The target is the UPF0235 protein ENN38_01150, from Actinomycetota.

Target sequence: MLDIKEHKSGIVLPIYVQIRSSRAGISEVAKDCLKIRVCSLAKEGKANRETVKILAKLFKVPKSKISILSGETARHKRILIQDVSKDYILMILEKYVFL

Starting nanobody, numbered sequentially along the chain: QVKLEESGGGLVQAGRSLRLSCAASEHLSSLLAMGWFRQAPGKERESVAVIYMRSGSISYADSVKGRFTISRDNAKKTLYLQMNSLKPEDTAVYYCAAYSLSGDPSESWGQGTQVTVSS

This is the structural model for those sequences.
């Protein structure tokens, strides 16, 4: 199950980032994480900036409310999204479950 | 894992109606989404209608809009598909599907029910 955790300032979202993709965006709401494609070619900084941009657009929140809690140099990352509820995140993600 | 059982398929004349049912093994409120999918011979499985449990939104395939209605009965743990003005092109095996937040696997599928629309 996708393990979205409560945090004092928002929620923590587990993600997996597939780099070097031809098309950026959401690829799957998987068992343990949200899978995201990014076009960046392996630089952690650029891939991370692209990830934050995608999530900001998806959840309609400013980039400043999104930060990487862990996995900054890894494909598996834990993302803090401030000032949103777990229910809000699930309401957005439900539309991607039968892709 | 959520268990799903479809019923209500059969042979029906074009222009007539049919209602499909899908009984679930758990409360529908514990699911993220449920839907009806169909597969005609030699074709890929396609989405027909999906209901998203948190928002209450419903998505229909363009080919069925205005003719098909998805609905649910939470007390009976049952999803419905009312199929009106049936056409021969609607002939397929119809599958119920659900996405469970607690499931492993998260996606569950019924065995399917055949719908055949004769001219």
């Amino acid at each position: 199950m996708l393990d979205i955790k409560e945090h004092k300032s928002g929620i923590v979202l587990p993600i997996y980032v597939q780099i070097r993709s031809s098309r950026a965006g959401i690829s799957e709401v998987a068992k343990d994480c949200l899978k995201i494609r990014v076009c960046s070619l392996a630089k952690e900084g650029k891939a991370n900036r692209e990830t934050v941009k995608i999530l900001a657009k998806l959840f309609k929140v400013p980039k400043s409310k999104i930060s990487i809690l862990s996995g900054e140099t890894a494909r598996h990352k834990r993302i803090l999204i401030q000032d949103v509820s777990k229910d809000y995140i699930l309401m957005i993600l439900e539309k991607y479950v039968f892709l | 894992q959520v268990k799903l059982e479809e019923s209500g398929g059969g042979l029906v004349q074009a222009g007539r109606s049919l209602r499909l049912s899908c009984a679930a093994s758990e409360h529908l409120s514990s699911l993220l989404a449920m839907g009806w999918f169909r597969q005609a011979p030699g074709k890929e499985r396609e989405s027909v209608a999906v209901i998203y449990m948190r928002s209450g939104s419903i998505s229909y395939a363009d080919s069925v809009k205005g003719r098909f209605t998805i609905s649910r009965d939470n007390a009976k743990k049952t999803l419905y598909l009312q199929m009106n003005s049936l056409k021969p092109e609607d002939t397929a095996v119809y599958y119920c599907a659900a996405y469970s937040l607690s499931g492993d696997p998260s996606e569950s599928w019924g065995q399917g029910t055949q719908v055949t629309v004769s001219s």

All structures and binding outcomes here are computed predictions, and none has been checked by experiment.

The first candidate carries L32E. In CDR1 of the binder, Leu32 rests against Glu94, a helix residue of the target. When L32E is introduced into the parent sequence, predicted binding declines sharply. The variant has no reliable bound structure, so the reason must be inferred: the mutation removes a hydrophobic side chain and places a negative charge beside the target's own carboxylate. The parent sequence stays as it is.

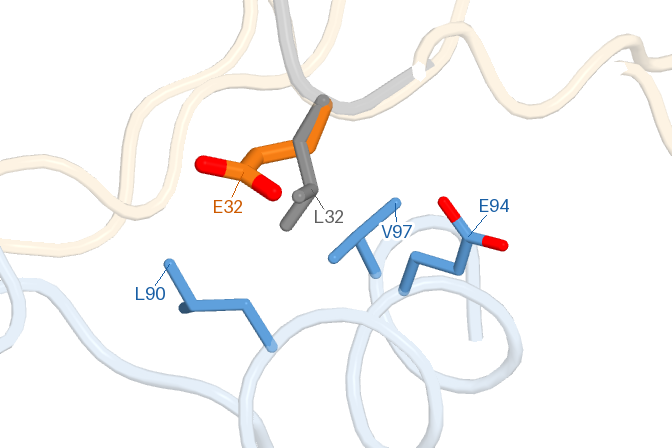
L32E laid onto the parent's pose near target Leu90, Glu94 and Val97, with the old side chain gray, the new one orange and target residues blue. Here and below, any dashes link polar atoms that lie close in one sampled model; the text goes by what most predictions agree on, which may be fewer bonds.

Next comes Y52I in CDR2, where the binder's Tyr52 lies against target Glu94 and Lys95. Binding-wise, the Y52I variant is predicted to be severely impaired, and it is set aside. No dependable complex emerges. A flat ring can cover the aliphatic stems of glutamate and lysine, and the shorter, branched isoleucine probably cannot do the same.

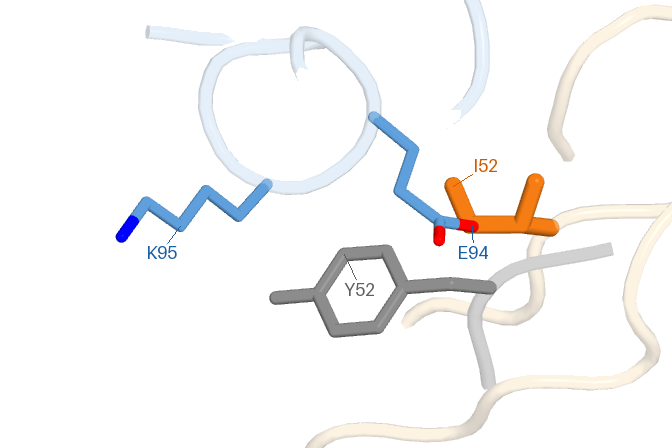
Y52I beside target Glu94 and Lys95.

R54Y and A98V are tried together. The binder's Arg54, in CDR2, forms a salt bridge with target Asp87, lies along Leu90 and Met91, and has a backbone hydrogen bond to Glu94. Its Ala98, in CDR3, only grazes target Phe98. The pair is expected to weaken binding greatly and is dropped, with no trustworthy pose to inspect. A rigid tyrosine may fit the helix less well than a flexible arginine, or valine may crowd the base of CDR3; this candidate cannot separate the two.

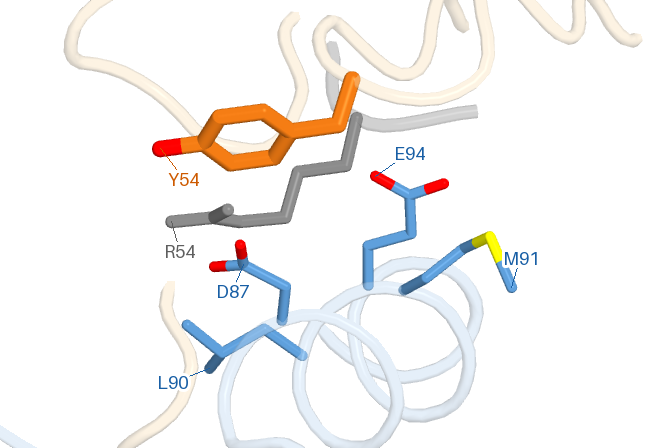
R54Y laid onto the parent's pose, with target Asp87, Leu90, Met91 and Glu94.

Y52H returns to the binder tyrosine that covers target Glu94 and Lys95. With Y52H, the binder is expected to bind less tightly, though the loss is smaller than with isoleucine. His52 still contacts both target residues. A ring seems to preserve the arrangement, while the larger tyrosine ring probably covers the surface better. Tyr52 stays.

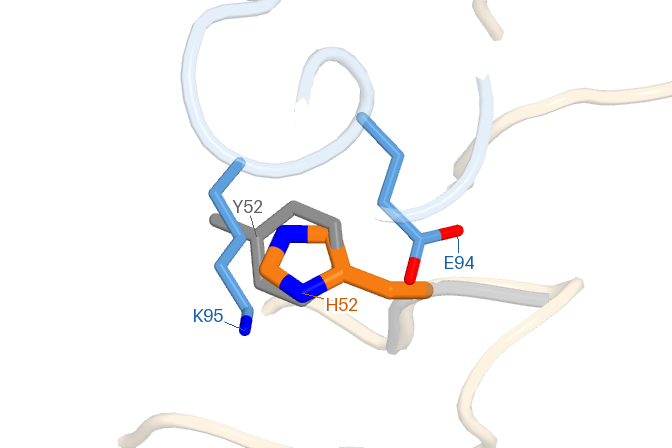
Y52H with target Glu94 and Lys95.

The mutation A97H alters the start of CDR3, where the binder's Ala97 sits against target Phe98. When it enters the parent sequence, modelled binding falls steeply, and the binder cannot be placed with confidence. Alanine's methyl group likely leaves room for the target's ring, room that a histidine would take up. The mutation is discarded.

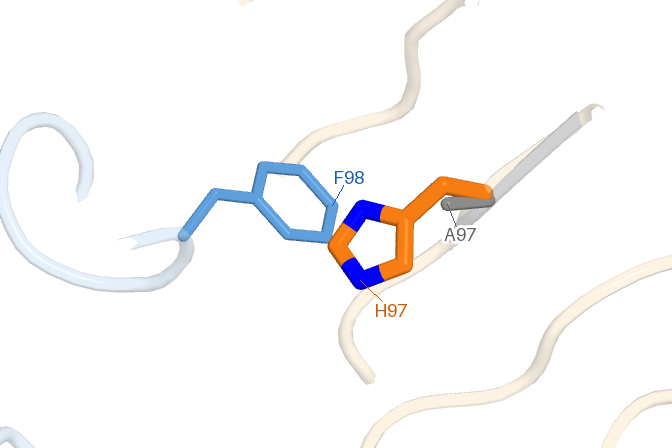
A97H laid onto the parent's pose next to target Phe98.

The following candidate combines L32V and A33V in CDR1. The binder's Leu32 contacts target Glu94, and its Ala33 makes only glancing contact with target Val97 and Phe98. The double variant is predicted to be badly impaired in binding and is not kept. Its bound geometry is uncertain. Valine shortens the reach of position 32 and adds bulk at position 33, and either change could spoil the fit.

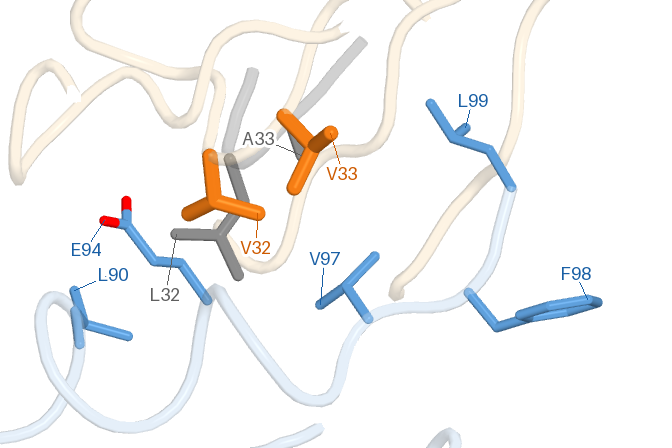
L32V and A33V among target Leu90, Glu94, Val97, Phe98 and Leu99.

G35L gives a side chain to the binder's Gly35, a CDR1 residue at the edge of contact with target Phe98. G35L is expected to weaken binding drastically, so glycine remains. No credible pose is found. A residue can matter for the space it leaves, and leucine plausibly fills the hollow that the target's phenylalanine needs.

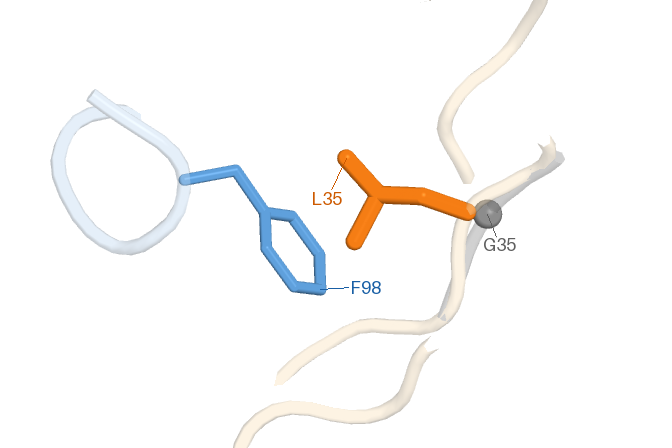
G35L laid onto the parent's pose beside target Phe98.

L32H is paired with V50I. The binder's Leu32 meets target Glu94, while Val50 in CDR2 meets target Phe98. With both mutations, the binder is expected to bind far less tightly, and neither is retained. The complex is too uncertain to show contacts. Histidine makes position 32 more polar, and isoleucine adds a carbon near the target's ring, but their effects cannot be told apart.

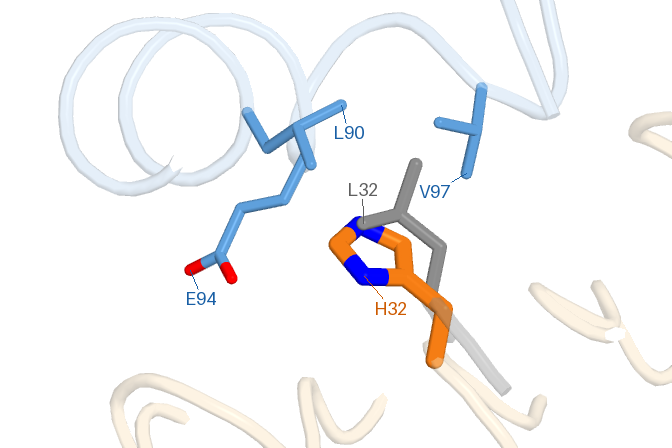
L32H near target Leu90, Glu94 and Val97.

A97N tests another replacement for the binder alanine that touches target Phe98. When A97N is introduced, predicted binding drops heavily, leaving no well-defined complex, and the parent sequence is unchanged. Asparagine and histidine are both larger and more polar than alanine, so the two results suggest that this spot suits a small, nonpolar group.

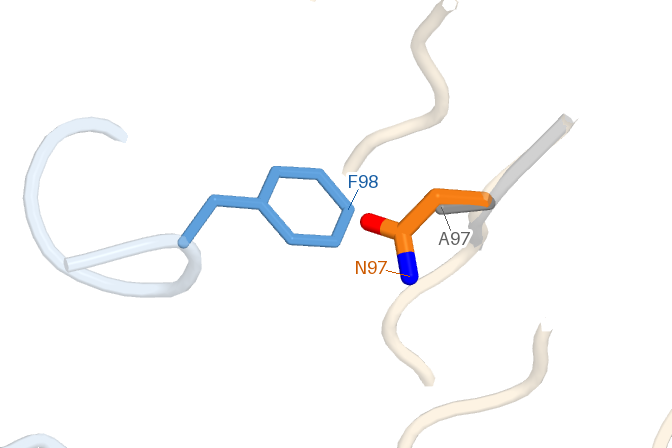
A97N laid onto the parent's pose, with target Phe98.

A33G and Y99F each remove a small group. The binder's Ala33 brushes target Val97 and Phe98. Its Tyr99, in CDR3, leans on the same residues and hydrogen bonds to the backbone of target Val29. Binding-wise, this variant is predicted to be greatly impaired, and it is left behind. No convincing pose is available. Glycine may loosen CDR1, and phenylalanine lacks tyrosine's hydrogen-bonding hydroxyl, but neither can be blamed alone.

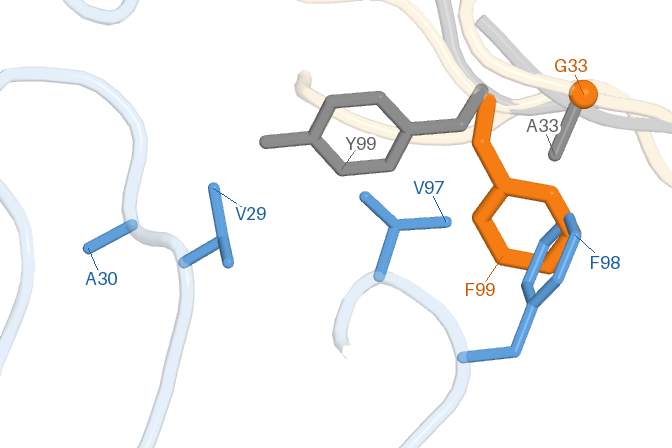
Y99F and A33G laid onto the parent's pose, with target Val29, Ala30, Val97 and Phe98.

Another candidate joins L32N with S55G. The binder's Leu32 lies against target Glu94. Ser55, in CDR2, touches target Met91 and hydrogen bonds to Glu94 through both backbone and side chain. These mutations are expected to weaken binding markedly and are rejected. The model settles on no reliable arrangement. Losing the serine hydroxyl could be costly, as could losing leucine's nonpolar surface. Every replacement of Leu32 has fared poorly, although only L32E was tested alone.

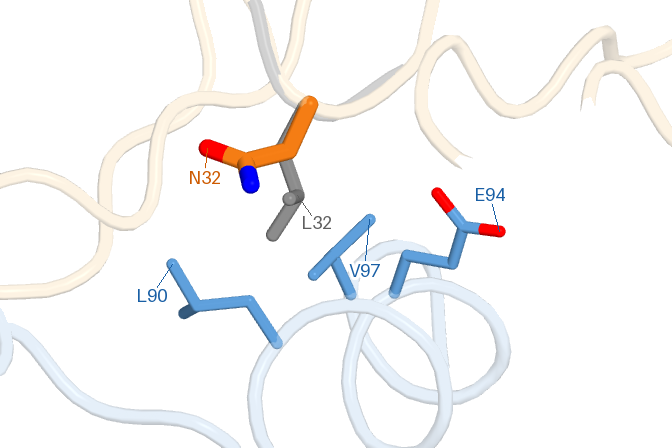
L32N laid onto the parent's pose near target Leu90, Glu94 and Val97.

A98P changes the binder's Ala98, which has only marginal contact with target Phe98. With A98P, the binder is expected to bind much less tightly, so alanine is kept. There is no secure pose, and so slight a contact does not explain the loss. Proline removes a backbone NH and restricts the chain, which may distort the base of CDR3.

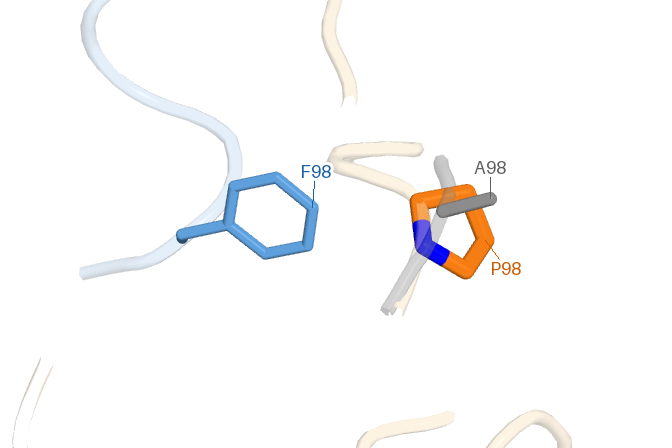
A98P laid onto the parent's pose close to target Phe98.

E107Y acts farther along CDR3, where the binder's Glu107 rests against target Phe98. When E107Y is introduced into the parent sequence, predicted binding improves. Tyr107 contacts both Val97 and Phe98 of the target and hydrogen bonds to the backbone of Val97, while the binder's Tyr99 gives up its contact with Phe98. An aromatic ring probably suits this hydrophobic patch better than a carboxylate, and tyrosine can still make a polar contact. This candidate becomes the parent sequence.

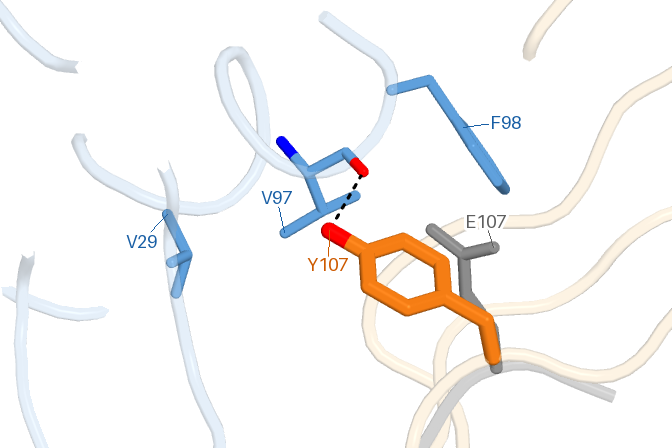
E107Y with target Val29, Val97 and Phe98.

L101P is then combined with the reversion Y107E. In the current parent sequence, Leu101 of CDR3 touches target Met1 and Leu90 and shares a backbone hydrogen bond with Met1. The binder's Tyr107 covers target Val97 and Phe98 and bonds to the Val97 backbone. The variant is predicted to be impaired in binding. Pro101 keeps the interactions with Met1 but loses Leu90. Glu107 touches only Phe98, and the binder's Tyr99 regains its contact with that ring. Undoing a favorable mutation likely accounts for at least part of the decline, so proline's share is unclear. Neither change is adopted.

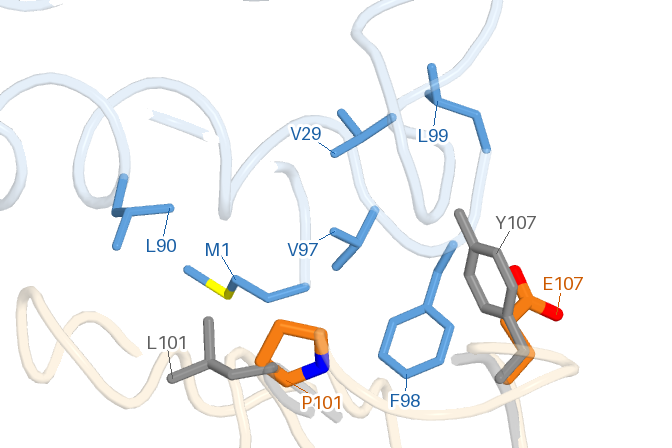
L101P and Y107E among target Met1, Val29, Leu90, Val97 and Phe98.

Y99S shrinks the binder's Tyr99, which now contacts target Val97 and hydrogen bonds to the backbone of target Val29. Y99S is expected to weaken binding. Ser99 touches target Val97 and Phe98, but the bond to Val29 is gone. Elsewhere, the binder's Leu32 gains contact with target Val97, and its Ser57 hydrogen bonds to target Lys95, without making up the loss. Serine has a hydroxyl but probably lacks the reach to use it as tyrosine does. Tyr99 is retained.

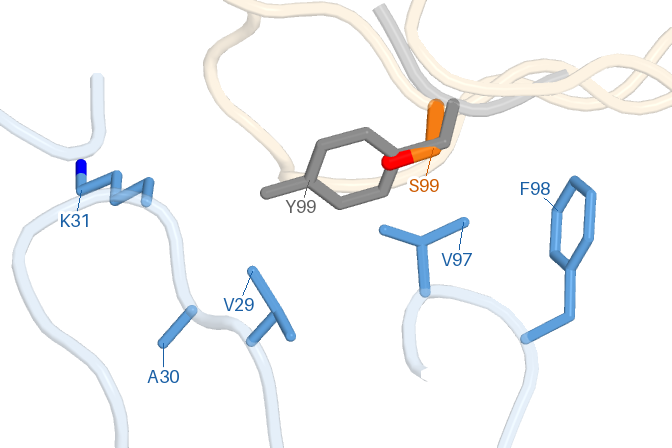
Y99S with target Val29, Ala30, Lys31, Val97 and Phe98.

R54M and S57D both fall in CDR2. The binder's Arg54 has its salt bridge to target Asp87, contacts with Leu90 and Met91, and backbone bond to Glu94, while its Ser57 scarcely reaches target Lys95. With these mutations, the binder is expected to bind more tightly. Met54 gives up the salt bridge but keeps the backbone bond, lying along Asp87, Leu90, Met91 and Glu94. Asp57 contacts Lys95 and forms a salt bridge with it. A flexible, nonpolar methionine plausibly suits this helix face, and aspartate complements the lysine, though neither is tested alone. Both are carried into the parent sequence.

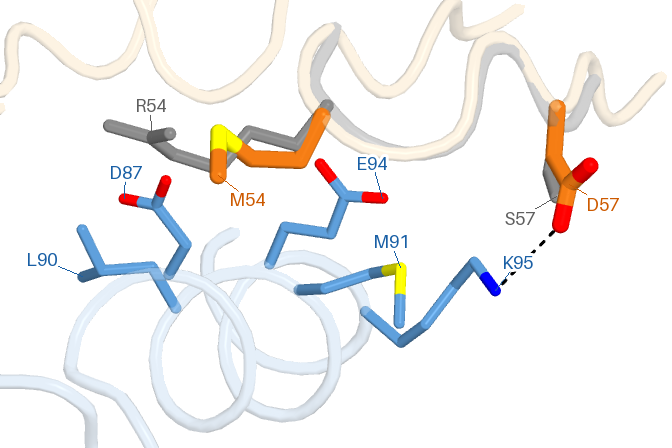
R54M and S57D along target Asp87, Leu90, Met91, Glu94 and Lys95.

G103L replaces a CDR3 glycine that only skims target Met1. When G103L is introduced into the parent sequence, computed binding improves, and the mutation is kept. Leu103 itself makes no lasting contact with the target. Instead, the binder's Leu32 gains contact with target Leu90, Ala33 with target Val97, and Ser106 hydrogen bonds to the backbone of target Lys31. The binder's Asp104 loses its contact and salt bridge with Lys31, and Tyr107 loses its bond to the Val97 backbone. The contacts offer no simple explanation; replacing a flexible glycine may reshape the loop and reseat the binder.

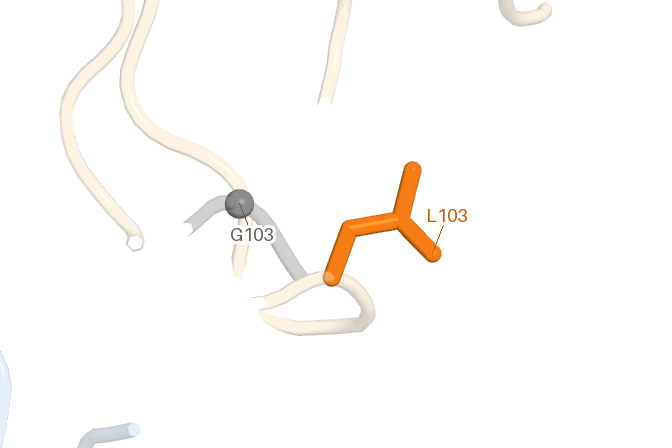
G103L, with no target residue near enough to be drawn.

The best design overall carries R54M, S57D, G103L and E107Y. Its interface is modelled with confidence, and it is predicted to bind far better than the starting nanobody.

Final sequence: QVKLEESGGGLVQAGRSLRLSCAASEHLSSLLAMGWFRQAPGKERESVAVIYMMSGDISYADSVKGRFTISRDNAKKTLYLQMNSLKPEDTAVYYCAAYSLSLDPSYSWGQGTQVTVSS

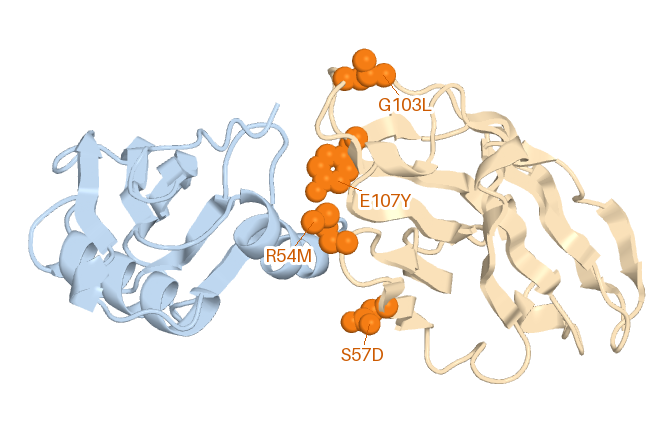
The final complex, with the target pale blue, the binder pale orange and the side chains that differ from the start as orange spheres.

The predictions favor a binder that encloses the target's Phe98 and neighboring Val97. The binder's Ala33, Val50, Ala97 and Tyr107 surround Phe98, together with framework residues Phe37 and Trp109. This pocket appears to need small residues at binder positions 35 and 97, so that the ring has room. Tyrosine is favored at binder positions 99 and 107, where it combines packing on target Val97 with hydrogen bonds to the target backbone. In the final model, Tyr99 bonds to target Ala30 and Tyr107 to target Val29 and Phe98, while the binder's Ser106 bonds to target Lys31.

The other main surface is the target helix from Asp87 to Lys95. Here the models favor leucine at binder position 32 and a large aromatic ring at 52. The binder's Leu101 adds contact with target Leu90, and the backbone of binder residues 53 to 55, with the Ser55 hydroxyl, holds target Glu94. Methionine at 54 and aspartate at 57 are favored as a pair, supplying a nonpolar surface along the helix and a countercharge for target Lys95. Leucine is preferred to glycine at binder position 103, apparently for an indirect effect.

The predictions argue against a negative charge at binder position 32, smaller replacements for Tyr52 or Tyr99, added bulk at 35 or 97, and proline at 98. They also suggest that not every salt bridge needs preserving, since those to target Asp87 and Lys31 both disappear as predicted binding improves.